A binder at this site had to deal with three kinds of chemistry at once: charged side chains of both signs, a patch of hydrophobic helix, and exposed backbone where a helix turns into a loop. Covering such a surface pushes water aside, so polar groups need new partners while nonpolar ones need a close fit. The target was a bacterial transcriptional regulator of the XRE family, and the binder was a nanobody.

Target sequence: MNTRLSVIVGCNIKRHRKKLCLSQEKLAERAGLHRTYIGGVERGERNITLDSLQVIAIALNIAPTKLIMETNNV

Starting nanobody: QVQLVESGGGLVQAGGSLRLSCAASGSSSSPVLAGWYRQAPGKQRELVATISSGGRINYADSVKGRFTISRDNAKNTVYLQMNSLKPEDTAVYYCRHLYWISGRGYEYWGQGTQVTVSS

Computed backbone of the complex, before any changes:
């Protein structure tokens, strides 16, 4: 089991993106980021910056805390 | 309330240059993201270039190496320097700002400025 924050954030981004039926490319456009950046972040291959976390949360219309917390924790 | 005013569009020959400006008014805070999107007739609006509050810059692949985004925080203005323009760059260019204020995200768009590149 790996609970690294980058993996948690990546999983949360992917889950919320899929709830909105957005492609990685469309989320990237909404967040003002390159399409490959979203893919790398979702797979846990990139350390997300705080600036990127904020714009992604806005693009997903959720609070940033929803991206940082583990799925089954409030 | 924030208002965004674009300027600098117009008609230019292929290979030429234009500089777009987007001046923001009505907010004392800086946006967390500022950028340019464009929409050609009959096409979807697409990202052109963005700059974050931390200085992270992103370009669409089709403009990389030809366009440069920059900002002047003292003037609340974001610029897009467009060099080596091609007819396929013809579009309405929109300025977009995202703000994070008191725990909420806000999105503002300008009214757009036409860029036309003739062959």
């Amino acid at each position: 089991m790996n609970t690294r924050l980058s993996v948690i954030v990546g999983c949360n981004i992917k889950r919320h993106r899929k709830k909105l039926c957005l492609s990685q490319e469309k989320l990237a456009e909404r967040a003002g980021l390159h399409r490959t950046y979203i893919g790398g972040v979702e797979r846990g291959e990139r350390n997300i910056t705080l600036d990127s976390l904020q714009v992604i949360a806005i693009a997903l219309n959720i609070a940033p805390t929803k991206l940082i917390m583990e799925t089954n924790n409030v | 309330q924030v208002q965004l005013v674009e300027s600098g569009g117009g008609l230019v020959q292929a290979g030429g240059s234009l500089r777009l400006s987007c001046a923001a008014s009505g907010s004392s805070s800086s946006p967390v993201l500022a950028g340019w999107y464009r929409q050609a007739p009959g096409k979807q609006r697409e990202l052109v270039a963005t700059i974050s509050s931390g200085g992270r810059i992103n370009y669409a692949d089709s403009v990389k190496g030809r366009f440069t985004i920059s900002r002047d925080n003292a003037k609340n203005t974001v610029y897009l320097q467009m060099n080596s323009l091609k007819p396929e760059d013809t579009a309405v260019y929109y300025c977009r700002h995202l703000y994070w204020i008191s725990g909420r995200g806000y999105e503002y768009w300008g009214q757009g400025t036409q860029v036309t590149v003739s062959s």

All structures and outcomes here were computed, with each effect judged by comparing predicted interfaces, and nothing was measured. Residues are numbered sequentially along each chain, without an antibody numbering scheme. Each variant was built on the best design so far and compared with it.

## Variant 1: T50→G

Replacing T50 in the binder's CDR2 with glycine was predicted to impair binding. The threonine had rested against target G32 and hydrogen-bonded to its backbone, whereas glycine made no lasting contact. Nearby packing shifted, with binder Y37 settling against target E29 in place of binder L47 and binder R96 against target R30, but this apparently did not make up the loss.

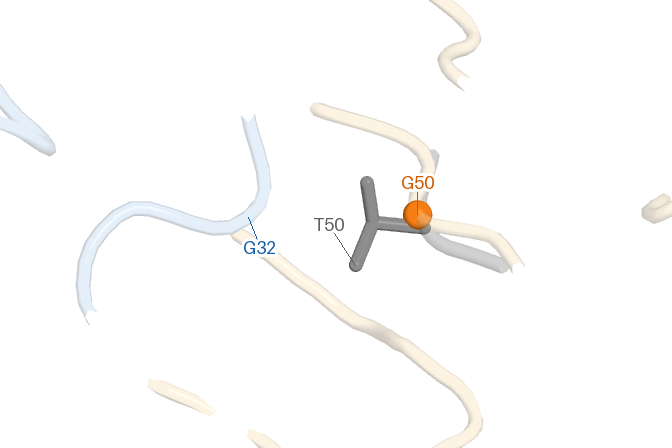
T50→G beside target G32, with the old side chain in gray, the new one in orange and the target in blue. These views use one predicted model apiece and draw its polar contacts as dashes; only those that persist from model to model count as bonds in the text.

## Variant 2: S53→L, R56→P, G105→K

With S53→L and R56→P in CDR2 and G105→K in CDR3, the nanobody was far less likely to bind, by the model. The original residues had only grazed the target: S53 at D51, R56 at L33, Y37 and S52, and G105 at I58. The variant could not be placed reliably. Proline may have distorted CDR2, but no single substitution could be blamed.

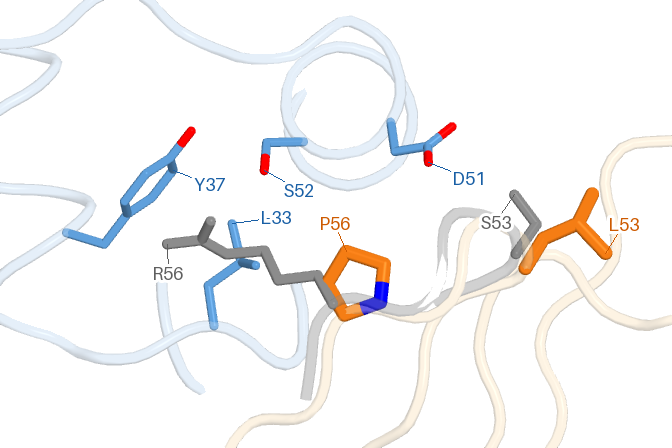
R56→P and S53→L with target L33, Y37, D51 and S52.

## Variant 3: S53→R

Arginine at CDR2 position 53 left predicted binding about the same. The serine had brushed target D51, and although arginine can pair with aspartate, this one found no steady partner. An opposite charge nearby did not guarantee a salt bridge.

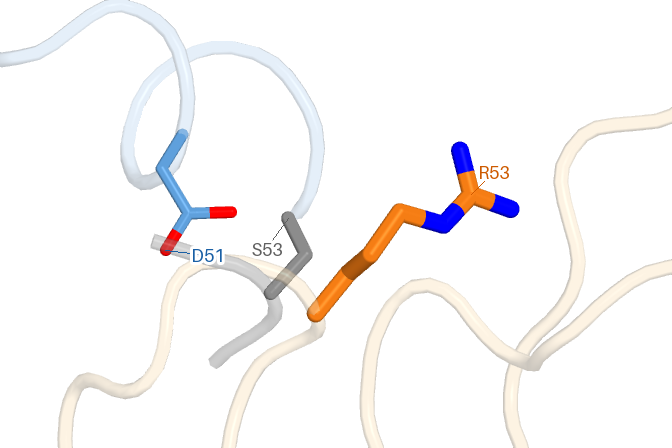
S53→R near target D51.

## Variant 4: N58→G

The CDR2 substitution N58→G was expected to hurt. Asparagine had hydrogen-bonded to the backbone of target L33 and lain against L33 and H34. With glycine, the model was unsure where the nanobody sat. Removing the whole side chain may have left a gap or made the binder's backbone too flexible.

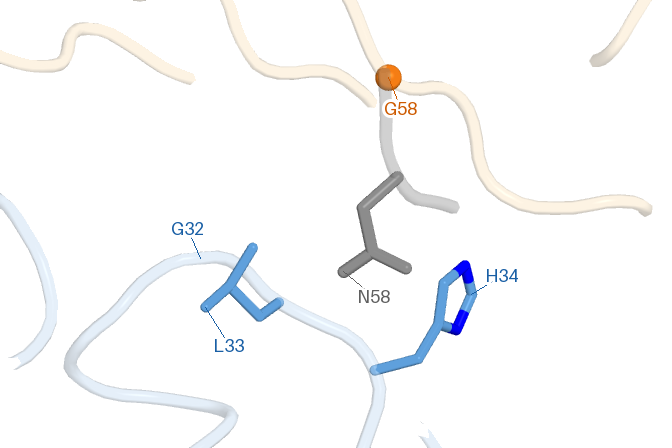
N58→G with target G32, L33 and H34.

## Variant 5: S52→A, G54→D, G105→E

Combining S52→A and G54→D in CDR2 with G105→E in CDR3 was predicted to impair binding severely. Binder G54 had made a backbone hydrogen bond to target D51, while binder S52 and G105 had lightly touched target D51 and I58, respectively. No convincing complex emerged. An aspartate so close to D51 could have been repelled, though its effect was not separated from the other two.

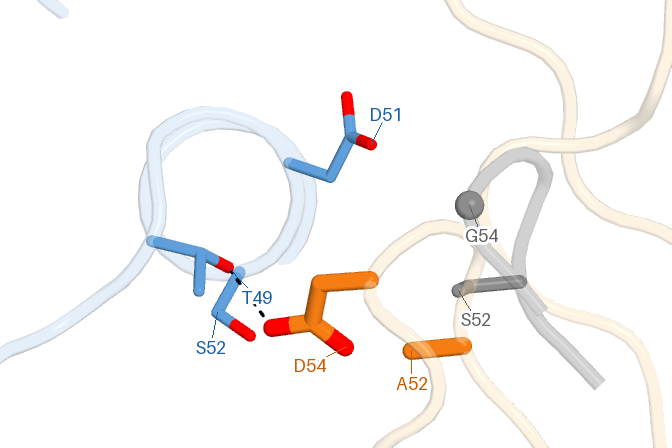
G54→D and S52→A with target T49, D51 and S52.

## Variant 6: S53→N

S53→N in CDR2 was expected neither to help nor to hurt. Asparagine skimmed target D51 just as serine had. Together with the arginine result, this suggested a position at the rim of the interface, with little riding on its side chain.

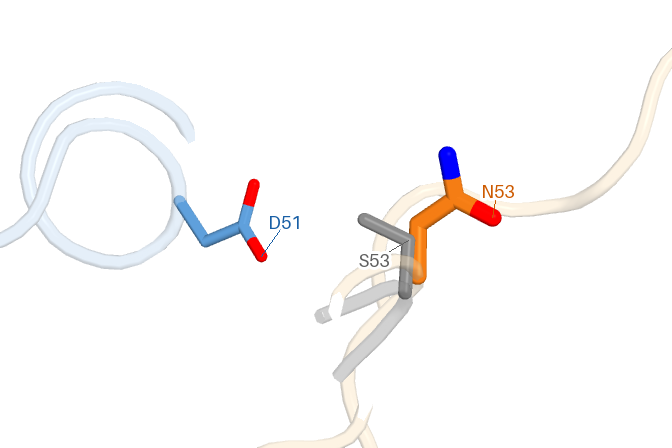
S53→N near target D51.

## Variant 7: T50→E

Glutamate in place of CDR2 T50 made binding much less likely, by the model. Threonine's snug, hydrogen-bonded contact with target G32 gave way to an uncertain placement of the whole binder. A backbone carbonyl accepts hydrogen bonds, and charged glutamate has none to donate from its side chain. Glycine lacked that donor too, but glutamate probably added crowding and a charge near target E29.

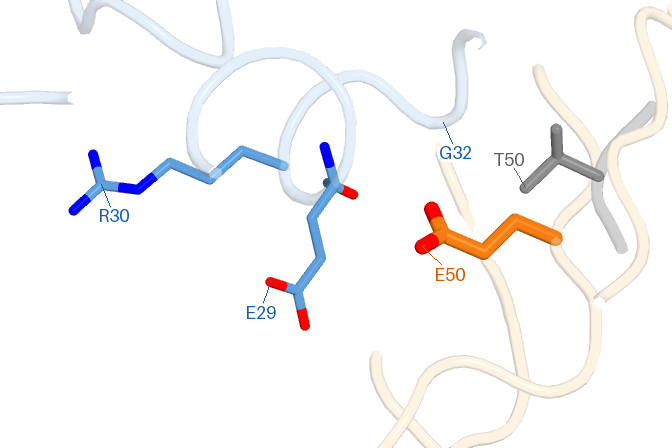
T50→E with target E29, R30 and G32.

## Variant 8: R96→E

Reversing a CDR3 charge with R96→E was expected to hurt badly. Arginine had hydrogen-bonded to the backbone of target R30, and the variant had no dependable binding arrangement. Glutamate might look like a natural partner for R30, but the existing contact was with its backbone. R30 lies near a helix's C-terminal end, where exposed carbonyls tend to favor positively charged donors.

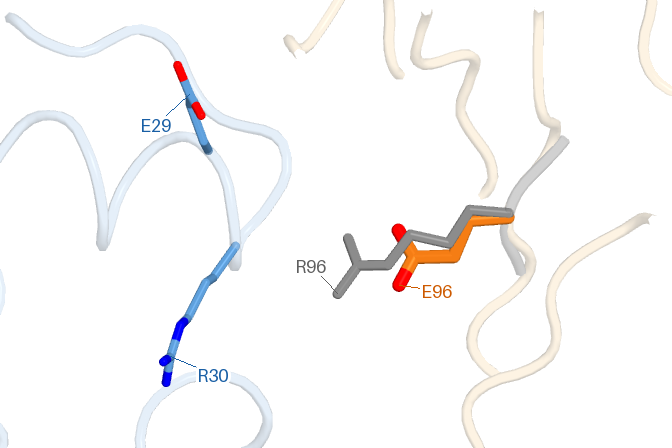
R96→E laid onto the earlier design's pose, with target E29 and R30.

## Variant 9: N58→A

Alanine at CDR2 position 58 was predicted to improve binding, and the substitution was carried forward. It gave up asparagine's hydrogen bond to target L33 and its contact with H34, but still nestled against L33. Since glycine had fared worse here, the likely preference was for a small nonpolar side chain. A methyl group can meet a leucine without the cost of stripping water from an amide.

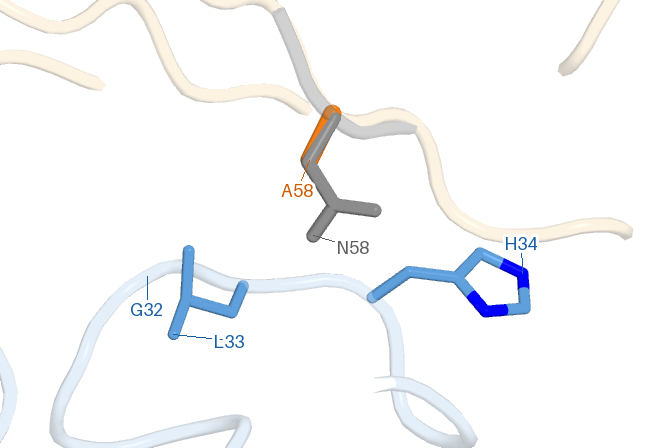
N58→A with target G32, L33 and H34.

## Variant 10: S53→Y, R56→E, Y59→N

Three CDR2 substitutions, S53→Y, R56→E and Y59→N, were together expected to help, and all were kept. In the best design so far, binder R56 had hydrogen-bonded to target S52. The new glutamate instead lay against target T49 and hydrogen-bonded to it, despite coming close to the like charge of D51.

Positions 53 and 59 stayed marginal, near target D51 and H34, respectively. Elsewhere, binder L33 gained packing against target V55, and binder S52 against target D51. A closer overall fit may have explained the gain, but none of the three substitutions could be credited alone.

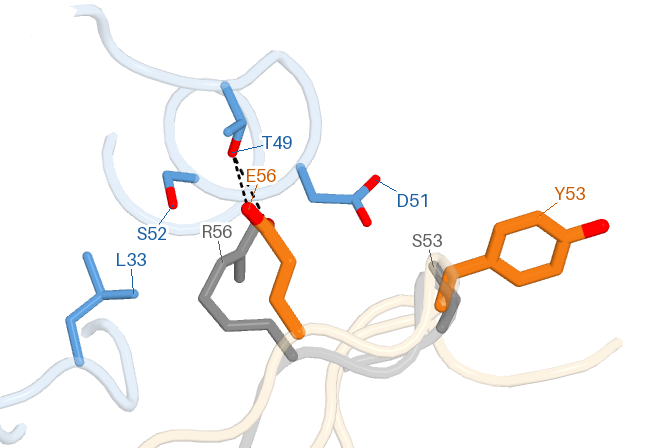
R56→E and S53→Y with target L33, T49, D51 and S52.

## Variant 11: S52→L

With S52→L in CDR2, the nanobody was more likely to bind, by the model, and this became the best design so far. The serine had by then been both touching and hydrogen-bonding to target D51. Leucine lost the bond, kept the packing and reached target V55. Covering that hydrophobic side chain was probably worth more than the small polar contact.

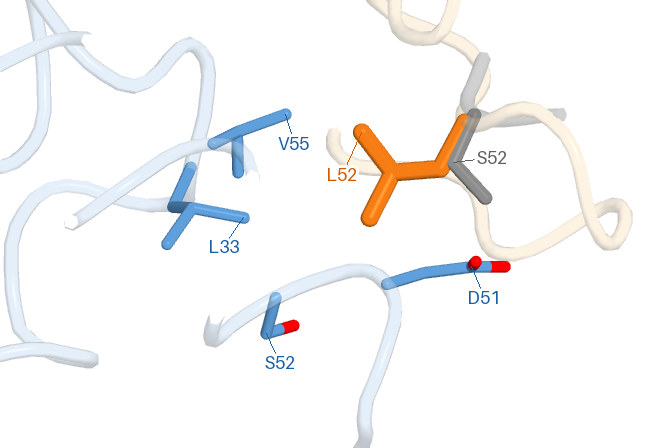
S52→L with target L33, D51, S52 and V55.

## Variant 12: V32→I, G54→D, R96→E

V32→I in CDR1, G54→D in CDR2 and R96→E in CDR3 were jointly predicted to cause a large loss of binding. The old residues had supplied packing against target Q54 and hydrogen bonds to target D51 and R30, respectively. Afterward, the model could not settle on a complex. R96→E had been very damaging by itself and may have been enough here, so little could be learned about the other two.

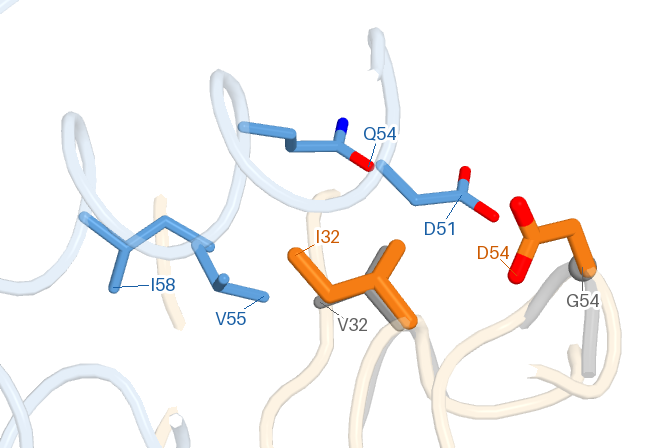
V32→I and G54→D laid onto the earlier design's pose, with target D51, Q54, V55 and I58.

## Variant 13: S29→Y

In CDR1, S29→Y made no appreciable difference to predicted binding. Neither residue kept in contact with the target, so the aromatic ring presumably had nothing within reach to cover.

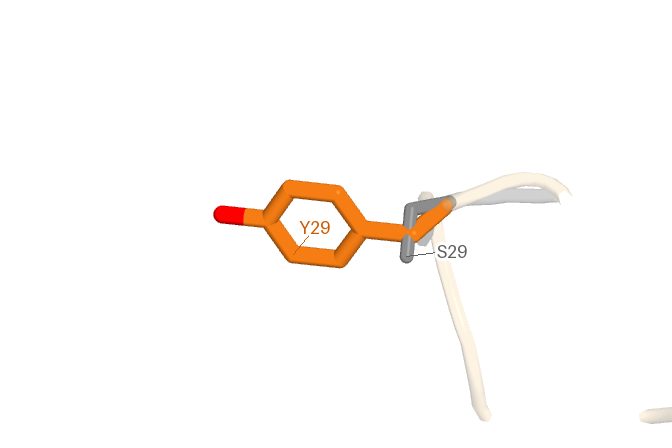
S29→Y, with no target residue close enough to be drawn.

## Variant 14: G54→M

The nanobody with G54→M in CDR2 was about as likely to bind as before, by the model, and the glycine stayed. Methionine preserved the backbone hydrogen bond to target D51 and added packing against it. The position evidently had room for a side chain, but a nonpolar group beside a charged aspartate seemed to earn little.

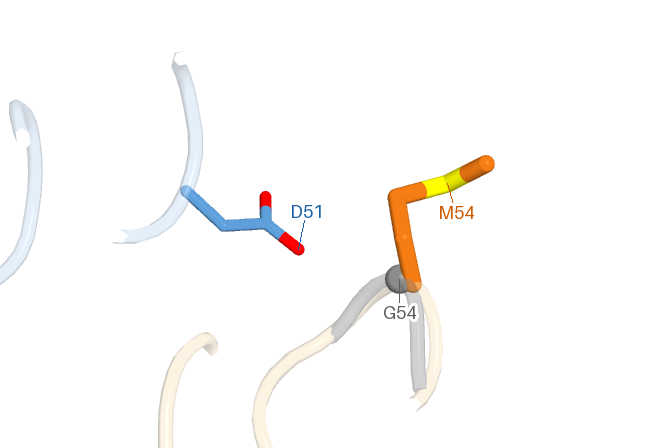
G54→M beside target D51.

## Variant 15: R96→W

Tryptophan at CDR3 position 96 was predicted to impair binding sharply. Where arginine had held the backbone of target R30, the variant gave no trustworthy pose. Tryptophan can donate a hydrogen bond, but it is rigid, bulky and uncharged. With glutamate also faring poorly, arginine's combination of reach and positive charge appeared to matter.

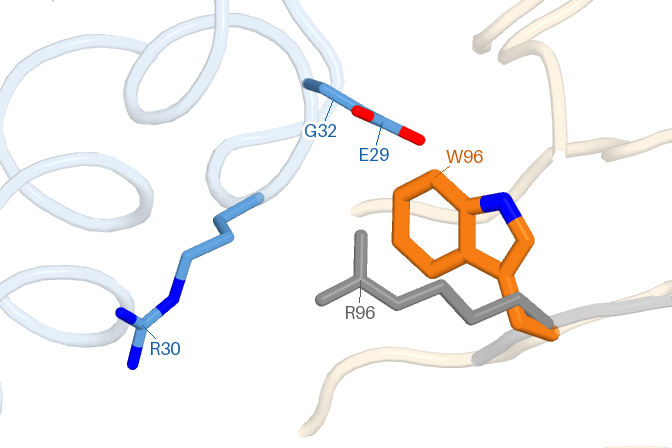
R96→W laid onto the earlier design's pose, with target E29, R30 and G32.

## Variant 16: L52→Y

The CDR2 substitution L52→Y was expected to hurt considerably. Leucine had fitted against target D51 and V55, while tyrosine left the binder's position unresolved. This space had favored leucine over serine, but it was probably too tight for a long, rigid ring.

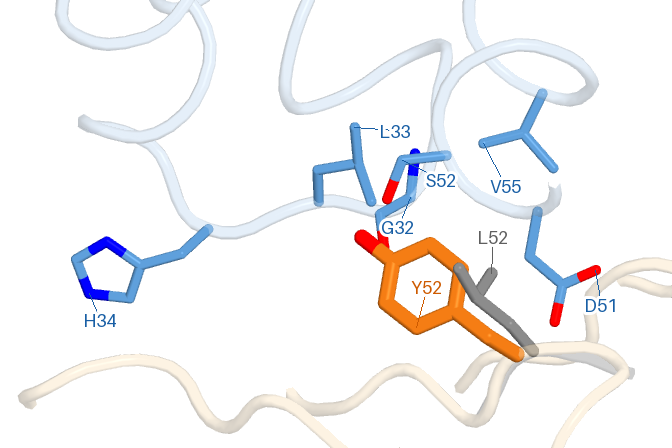
L52→Y laid onto the earlier design's pose, with target L33, D51, V55 and their neighbors.

## The resulting design

The best design overall was variant 11, which carried S52→L, S53→Y, R56→E, N58→A and Y59→N, all in CDR2. It had a confidently modelled interface and was predicted to bind far better than the starting nanobody.

Final sequence: QVQLVESGGGLVQAGGSLRLSCAASGSSSSPVLAGWYRQAPGKQRELVATILYGGEIANADSVKGRFTISRDNAKNTVYLQMNSLKPEDTAVYYCRHLYWISGRGYEYWGQGTQVTVSS

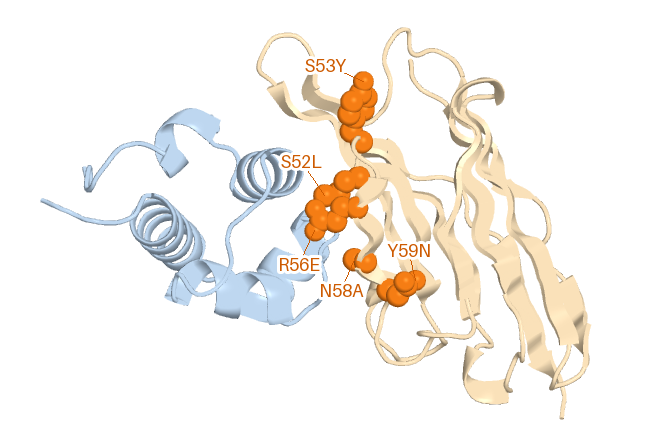
The whole final complex, with the target in pale blue, the binder in pale orange and the side chains that differ from the start as orange spheres.

## What this target wants

The predictions favored hydrogen-bond donors facing the target's exposed backbone: a compact threonine at binder position 50 for target G32, and arginine at 96 for target R30. They also favored nonpolar side chains of the right size, with alanine at 58 against target L33 and H34, and leucine at 52 against target D51 and V55. Binder E56 hydrogen-bonded to target T49 and S52 in the final model, though its benefit was never isolated. Position 54 bonded to target D51 through its backbone and accepted glycine or methionine, while 29 and 53 appeared tolerant.

Other contacts persisted without being tested individually. Binder W100 covered target Q54, I58 and P64, binder V32 met Q54, and binder L33 and L47 lay against G32. Binder Y37 bonded to the backbone of target E29, and binder D61 formed a salt bridge with target R35.

The predictions argued against glycine at binder positions 50 and 58, glutamate at 50 and 96, tryptophan at 96 and tyrosine at 52. Aspartate at 54 remained suspect, having appeared only alongside other substitutions. Overall, they favored keeping the hydrogen bonds to target R30 and G32 and filling the nearby hydrophobic spaces without overfilling them.